Interviewer: Which surface of the target does this antibody Fv cover?

Designer: It covers several strands and adjoining loops of an archaeal HypC/HybG/HupF family hydrogenase formation chaperone, where charged side chains lie beside small hydrophobic patches. All structures and binding outcomes here are computed, not measured.

Interviewer: The target sequence is: MCLAIPGKIIEIKGSTAVIDYGFEKREANASLIDDLKVGDFVIVNAGFVMDKVPEEQALKSLEAWKNAGKNG

The starting antibody is: VH: QVQLVQSGAEVKKPGASVKVSCKGSGYLSKEDTIHWVRQAPGQRLEWIGEILLYFGLAKYNQKFKGRVTLTVDISASTAYMELSSLRSEDTAVYYCARLPQGKENAGKPPIWGQGTLVTVSS VL: DVVMTQSPLSLPVTPGEPASISCRSSQSLYTEYFGNHLNWYLQKPGQSPQLLIYGGSNRASGVPDRFSGSGSGTDFTLKISRVEAEDVGVYYCMQDLYFPFTFGQGTKVEIK

The two are predicted to dock like this:
């Protein structure tokens, strides 16, 4: 199972979303989901926004990732 | 070097449809988006819509909603724009273009087709 | 729709003299990650549009350094430091932040 780290949309330009994970920002294609907004938490796979995640769930996931420490 | 080559000029009567093709002569990535833009005589450029090659997903200018359909045939590296219920004000040069997307591509030159004149007259 | 307004609409120039074109948008085109979403195109007679400036101020590949862009947010300027005969045509600003993407009216630059 691939770890699906949620990120926060901080910017949308046309069909491109900018996703903020705290430690880095990544671009993703936003065409698959019609109602994306800045502030939404999302899961990205293969360069596409695949789904929205409720904020509470996203924040828990991001906190767990942060607390698991850093890559070795 | 990608080039976009469009189909030839068309003369149509009001109420007809036209389908303009836009063939990539080099490799087009399926992550690329093909845009369609028109220019009526003496008028500004007007964006019609875009199509994402990977999924064939299109976004349209609402001005053309219900009259324009964008499609793609990935195996032929060809995008299509079909405009129905033609009116005289649809007389224009129609362009396809690959416009840059994302920060990594921002400085790359866009690729425009040569244009296709569509004339609508009775 | 974001309205793009250019001035002047017609710009006769003497060869070797500077030229300046203004473009205003009805909404800010600035965002933190990408910067300004304003492009300048030149359309020479009988040709497809040609990108000159992207992101408000960046010259596209192969564009001479006599072309420069400036401005931010809603107010943008294209300057040609010394106009040459090959620079004649219609100049368009274009925003690529909000769908539908929109163009200005065009500024026709011609040698007087």
């Amino acid at each position: 199972m691939c770890l699906a780290i949620p990120g926060k949309i901080i910017e949308i330009k046309g069909s491109t979303a900018v996703i903020d994970y705290g430690f880095e920002k990544r671009e993703a294609n936003a065409s698959l989901i019609d109602d994306l907004k800045v502030g939404d938490f999302v899961i990205v796979n293969a360069g596409f926004v695949m789904d929205k995640v409720p904020e509470e769930q996203a924040l828990k996931s991001l906190e767990a990732w942060k607390n698991a420490g850093k890559n070795g | 070097q990608v080039q976009l080559v469009q189909s030839g000029a068309e003369v149509k009567k009001p109420g007809a449809s036209v389908k303009v093709s836009c063939k990539g002569s080099g490799y087009l990535s399926k992550e690329d988006t093909i845009h369609w833009v028109r220019q009526a005589p003496g008028q500004r450029l007007e964006w019609i819509g875009e199509i994402l090659l990977y999924f064939g997903l299109a976004k349209y200018n609402q001005k053309f909603k219900g009259r324009v359909t964008l499609t793609v045939d990935i195996s032929a590296s060809t995008a299509y724009m079909e405009l129905s219920s033609l009116r005289s004000e649809d007389t224009a040069v129609y362009y396809c273009a690959r416009l840059p997307q994302g920060k990594e591509n921002a400085g790359k030159p866009p690729i425009w087709g040569q244009g296709t004149l569509v004339t609508v007259s009775s | 729709d974001v309205v793009m307004t250019q001035s002047p609409l017609s710009l006769p120039v003497t060869p070797g003299e500077p030229a300046s074109i203004s473009c205003r948008s009805s909404q800010s085109l600035y965002t933190e990650y990408f910067g300004n979403h304003l492009n300048w195109y030149l359309q020479k007679p009988g040709q497809s549009p040609q990108l000159l400036i992207y992101g408000g101020s960046n010259r596209a590949s192969g564009v001479p350094d006599r072309f420069s862009g400036s401005g931010s947010g809603t107010d943008f300027t294209l300057k040609i430091s010394r106009v040459e005969a090959e620079d004649v045509g219609v100049y368009y600003c274009m925003q690529d932040l909000y769908f539908p993407f929109t163009f200005g009216q065009g500024t026709k630059v011609e040698i007087k």

How do we tell their residues apart?

Designer: H: marks the heavy chain, L: marks the light chain, and target residues have no prefix. Numbering is sequential along each chain and follows no antibody scheme.

Interviewer: What happens to affinity with L:T31S/L:H37S?

Designer: Predicted affinity rises sharply, and this variant becomes the parent sequence. In CDR-L1, L:S31 keeps the hydrogen bond to E11 but loses threonine's packing, while L:S37 hydrogen-bonds to and rests against K13, as histidine does. Nearby, L:F34 loses contacts with E11 and E27. These contacts don't explain the gain, and neither mutation can be credited alone.

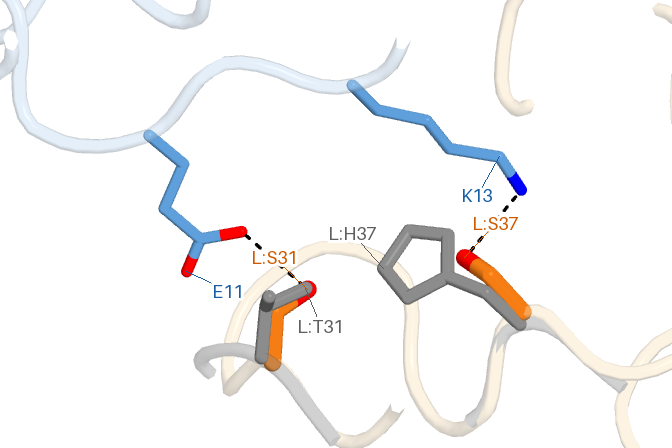
L:H37S and L:T31S beside E11 and K13, with old side chains gray, new ones orange and target residues blue. Here and below, any dashes link polar atoms that lie close in one sampled model; the text follows the consensus of the predictions, so the two can differ.

Interviewer: Does L:F34Y/L:F99N/L:F101R improve on that parent sequence?

Designer: No, modelled binding declines steeply. L:Y34 gains a hydrogen bond to E27 but leaves T16, and L:Y33 loses its own bond to E27. In CDR-L3, L:N99 keeps G14 but loses S15, while L:R101 only grazes G14. Glycine leaves the backbone exposed, which may suit flat rings better than these polar replacements.

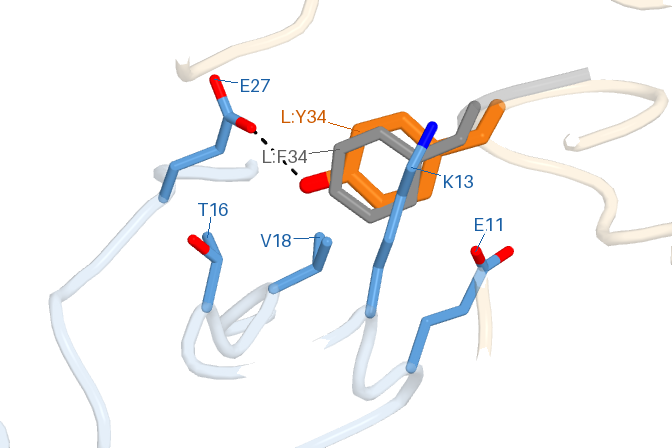
L:F34Y with target residues E11, K13, T16, V18 and E27.

Interviewer: Would H:K103L/L:E32T/L:S37D count as affinity maturation?

Designer: No, it erodes predicted affinity. H:L103 and L:T32 preserve the backbone hydrogen bonds to E27 and E11, respectively. L:D37 turns the hydrogen bond with K13 into a salt bridge, which looks favorable, so the contacts leave the loss unexplained.

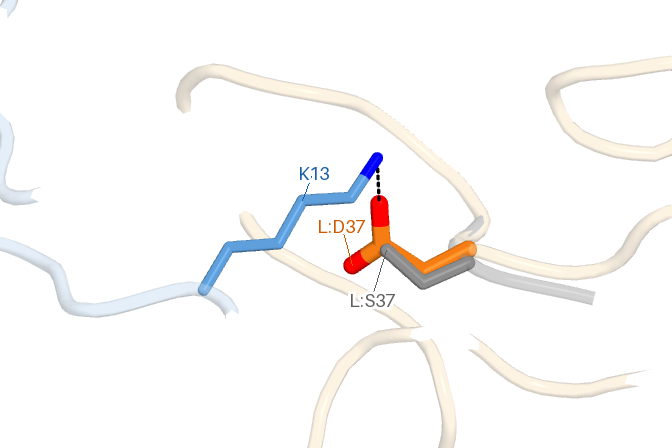
L:S37D beside target residue K13.

Interviewer: Would you keep or drop L:F34Y/L:L97E/L:F101T?

Designer: Drop it, because computed binding suffers badly. L:L97 lies against K13 and shares a backbone hydrogen bond with G14. Glutamate loses both and sits near E11, where like charges probably repel. L:T101 loses its hold on G14, and L:Y34 again leaves T16 and bonds to E27.

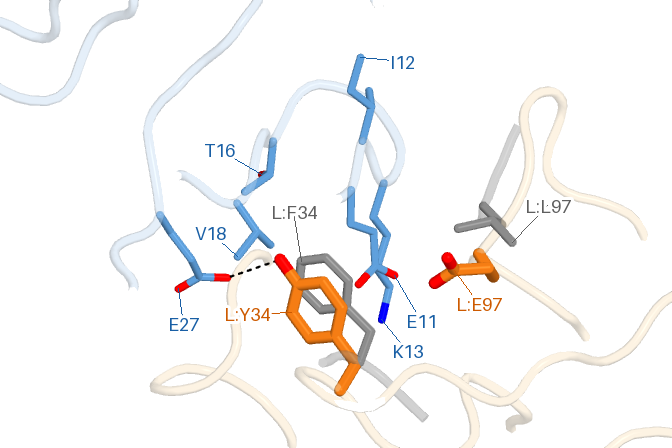
L:F34Y and L:L97E near E11, K13, T16, V18 and E27.

Interviewer: Would L:S31N/L:Y33K/L:F99T bind better or worse than the parent sequence?

Designer: Much worse, by prediction. In the parent sequence, L:S31 bonds to E11, L:Y33 covers V18 and bonds to E27, and L:F99 lies over G14 and S15. Removing two rings plausibly costs packing, but the variant has no reliable pose from which to read new contacts.

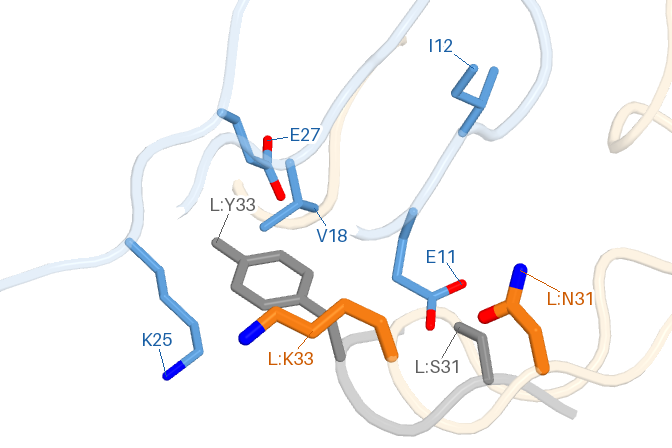
L:Y33K and L:S31N with E11, I12, V18, K25 and E27.

Interviewer: How does affinity respond to H:F55Y/H:G102Y/L:D96W?

Designer: It is predicted to fall a long way. L:W96 lies against K13 but cannot make aspartate's salt bridge. In CDR-H2, H:Y55 keeps F48 and loses L32. In CDR-H3, H:Y102 packs against T16 and E27, which glycine scarcely reaches, but that apparently fails to compensate.

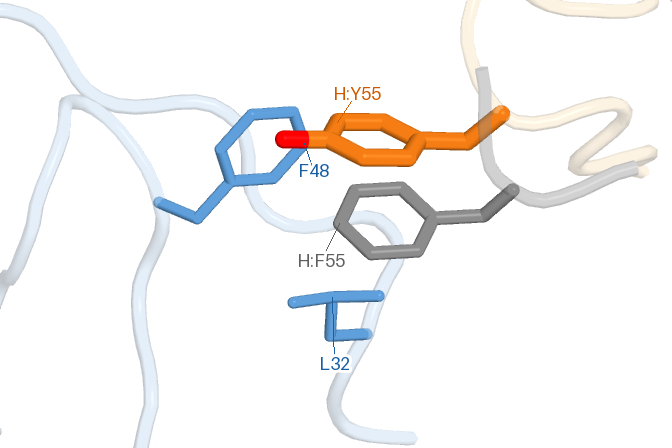
H:F55Y beside target residues L32 and F48.

Interviewer: Is binding improved in H:Y54I/H:L57V/L:S31T?

Designer: Yes, predicted binding improves, and this becomes the parent sequence. In CDR-H2, H:I54 meets F48, whereas the previous parent's tyrosine has no stable contact. H:V57 adds S31 to the L32 contact, and neighboring H:K59 gains a hydrogen bond to the S31 backbone. L:T31, the starting residue, restores packing against E11. Compact, branched side chains may fit these spots well, though their separate contributions are unknown.

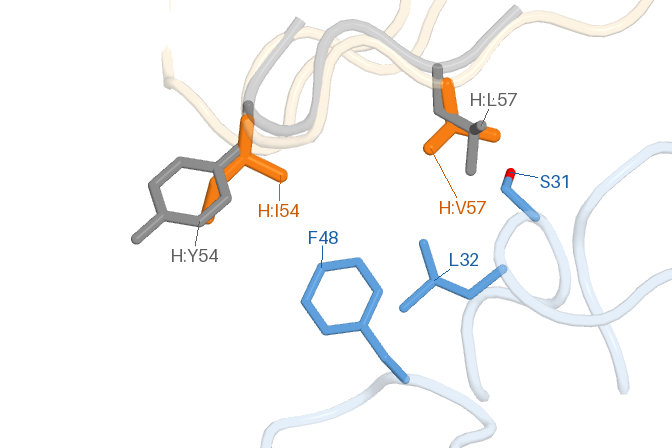
H:L57V and H:Y54I with S31, L32 and F48.

Interviewer: Does H:F55S/L:F34M/L:F99Y mature affinity?

Designer: No, it severely erodes computed affinity. H:F55 spans L32 and F48, while serine only brushes L32, and H:I54 loses F48 too. L:M34 keeps phenylalanine's partners and adds E11 and E27, and L:Y99 adds a bond to the S15 backbone. Uncovering the hydrophobic patch may outweigh those additions, and H:E104 also comes close to the like-charged E27.

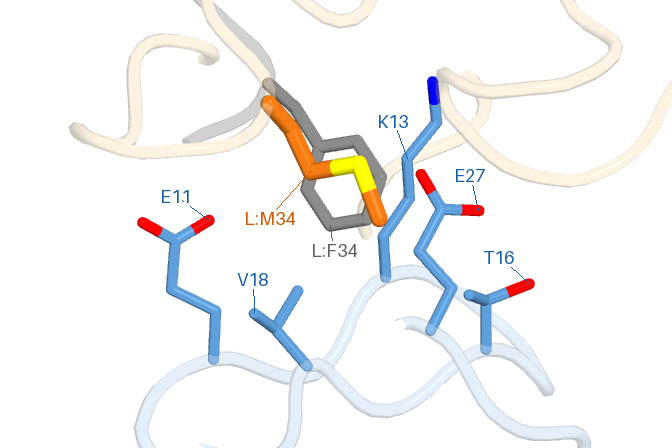
L:F34M among E11, K13, T16, V18 and E27.

Interviewer: Is L:F34L/L:D96R one to keep or drop?

Designer: Drop it, as binding is expected to suffer greatly. The mutations remove the ring over K13, T16 and V18 and reverse the charge that pairs with K13. Repulsion between arginine and lysine is plausible, but the variant's placement is too uncertain to show it.

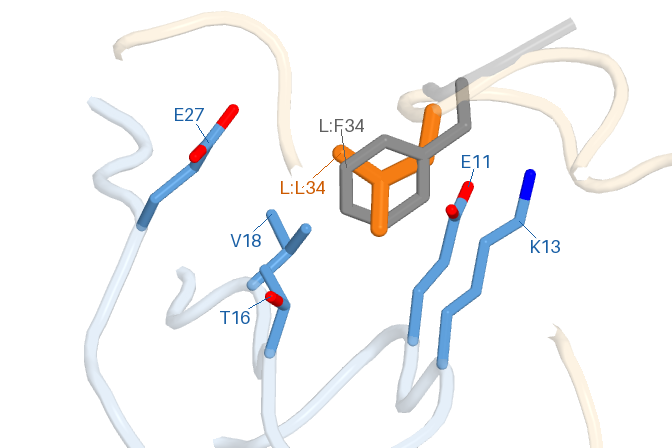
L:F34L with E11, K13, T16, V18 and E27.

Interviewer: How does L:Y33R/L:L97E compare with the parent sequence?

Designer: Its modelled binding is far worse. L:R33 retains E11 and V18 but, despite its complementary charge, loses tyrosine's packing and hydrogen bond with E27. L:E97 keeps the backbone bond to G14 but loses leucine's contact with K13. Fit seems to matter more here than offering an opposite charge.

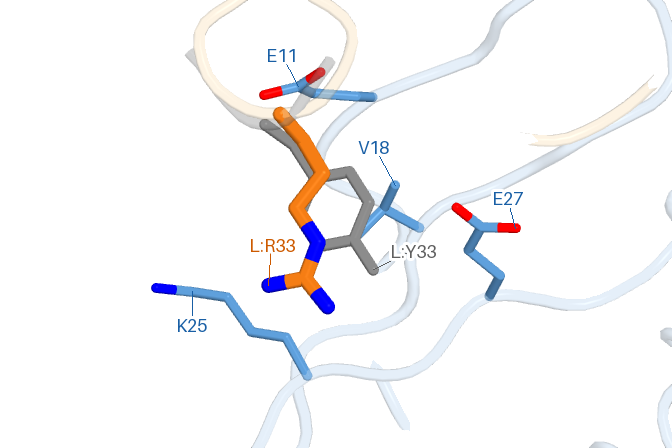
L:Y33R near E11, V18, K25 and E27.

Interviewer: What does H:L52S/H:K59Y/L:D96Q do to affinity?

Designer: Predicted affinity falls sharply. The parent sequence has H:L52 against F48, H:K59 paired with D34, and L:D96 paired with K13. Shrinking the leucine and neutralizing both charges could weaken three anchors at once, although no dependable pose supports that reading.

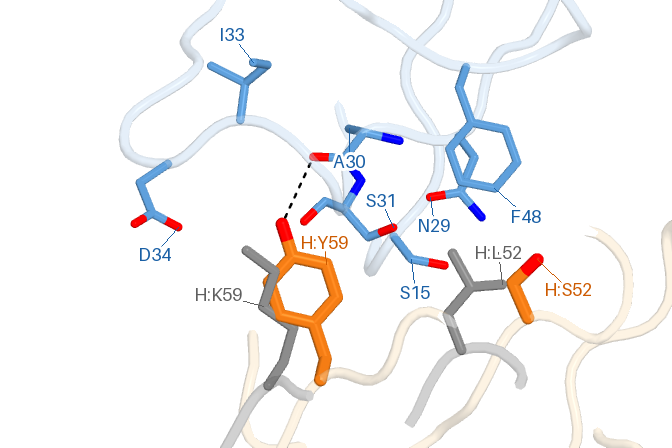
H:K59Y and H:L52S with target residues including S31, D34 and F48.

Interviewer: Does H:L52E/L:Y33F bind more tightly?

Designer: No, computed binding declines heavily. Glutamate puts a charge where leucine meets the nonpolar F48, and phenylalanine lacks the hydroxyl that tyrosine can offer E27. Either could matter, and the new contacts are uncertain because the complex is not confidently modelled.

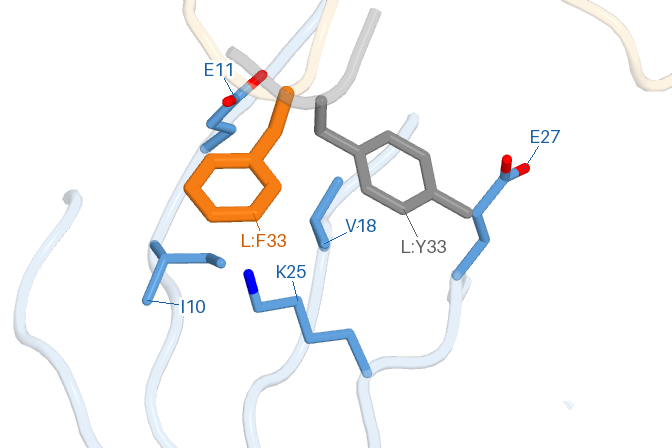
L:Y33F, with the variant laid onto the parent's pose, near E11, V18, K25 and E27.

Interviewer: Is H:L52W/L:T31N/L:F101S an affinity-maturing combination?

Designer: No, predicted affinity erodes greatly. The original side chains rest against F48, E11 and G14, respectively. Tryptophan may be too bulky, asparagine the wrong shape or serine too small, but without a trustworthy pose these remain guesses.

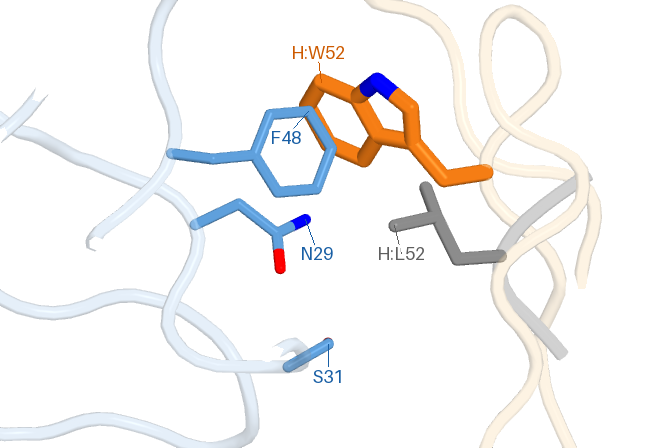
H:L52W beside N29, S31 and F48.

Interviewer: Would you carry H:K59Y/H:K103H/L:F34H forward?

Designer: I would drop it, since modelled binding suffers. H:Y59 gives up lysine's salt bridge to D34 and its hold on S31, while H:H103 keeps the backbone bond to E27. L:H34 gains hydrogen bonds to E11 and E27 but leaves T16 and V18, and L:Y33 loses its bond to E27. The new polar contacts apparently don't repay those losses.

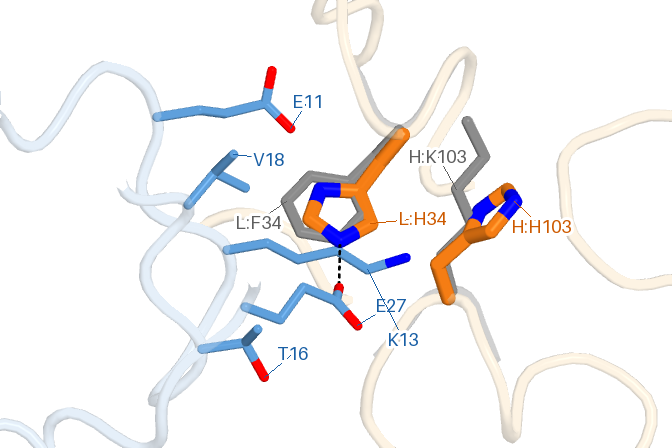
L:F34H and H:K103H with E11, K13, T16, V18 and E27.

Interviewer: Does L:Y33N/L:S37G bind better or worse?

Designer: Worse than the parent sequence, according to the prediction. L:N33 adds a hydrogen bond to E11 but no longer reaches E27, and L:T31 loses its E11 bond. L:G37 hardly meets K13, where serine offers a hydrogen bond. Both replacements may be too short.

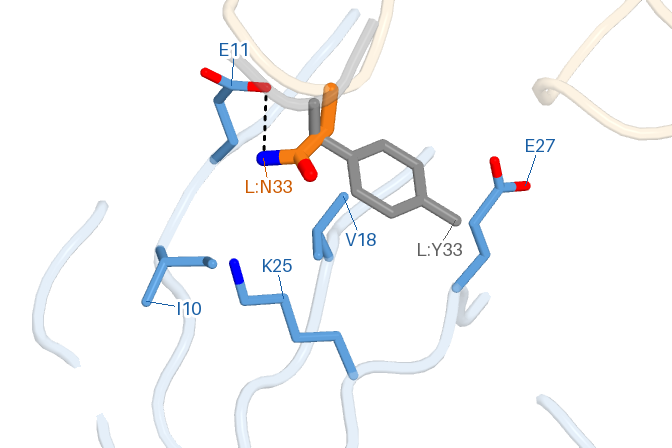
L:Y33N near I10, E11, V18, K25 and E27.

Interviewer: Which variant ranks highest overall?

Designer: The one carrying L:T31S/L:H37S followed by H:Y54I/H:L57V/L:S31T. Its net difference from the start is H:Y54I/H:L57V/L:H37S. It is predicted to bind far better than the starting antibody, with a confidently modelled interface.

Its sequence is: VH: QVQLVQSGAEVKKPGASVKVSCKGSGYLSKEDTIHWVRQAPGQRLEWIGEILLIFGVAKYNQKFKGRVTLTVDISASTAYMELSSLRSEDTAVYYCARLPQGKENAGKPPIWGQGTLVTVSS VL: DVVMTQSPLSLPVTPGEPASISCRSSQSLYTEYFGNSLNWYLQKPGQSPQLLIYGGSNRASGVPDRFSGSGSGTDFTLKISRVEAEDVGVYYCMQDLYFPFTFGQGTKVEIK

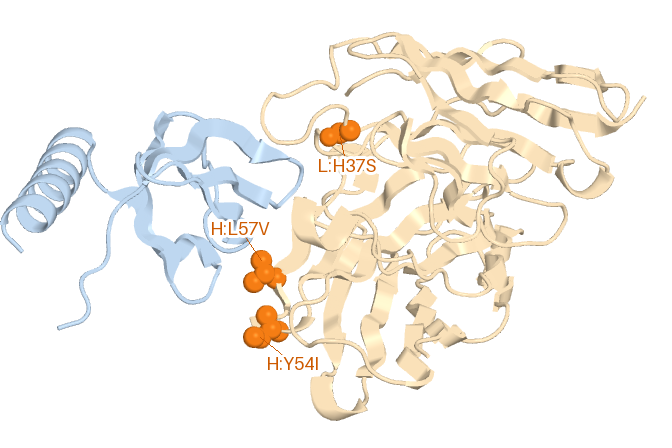
The whole final complex, with the target pale blue, the binder pale orange and side chains that differ from the start as orange spheres.

Interviewer: What does this target want from a binder?

Designer: The predictions favor a light chain that surrounds K13, with an acid at L:D96, a small hydrogen-bonding side chain at L:S37, and nonpolar packing from L:F34 and L:L97. Beside these, they favor L:T31 against E11, the ring and hydroxyl of L:Y33 across V18 and E27, and aromatic L:F99 and L:F101 over the G14 loop.

On the heavy chain, they favor hydrophobic cover for L32 and F48 from H:L52, H:I54, H:F55 and H:V57, with positive H:K59 facing D34 and H:E50 bonding to S15.

They disfavor variants that remove either salt bridge, replace packing residues with charged or small polar ones, or trade packing for extra hydrogen bonds. Because every variant combines mutations, each single-position preference remains an inference.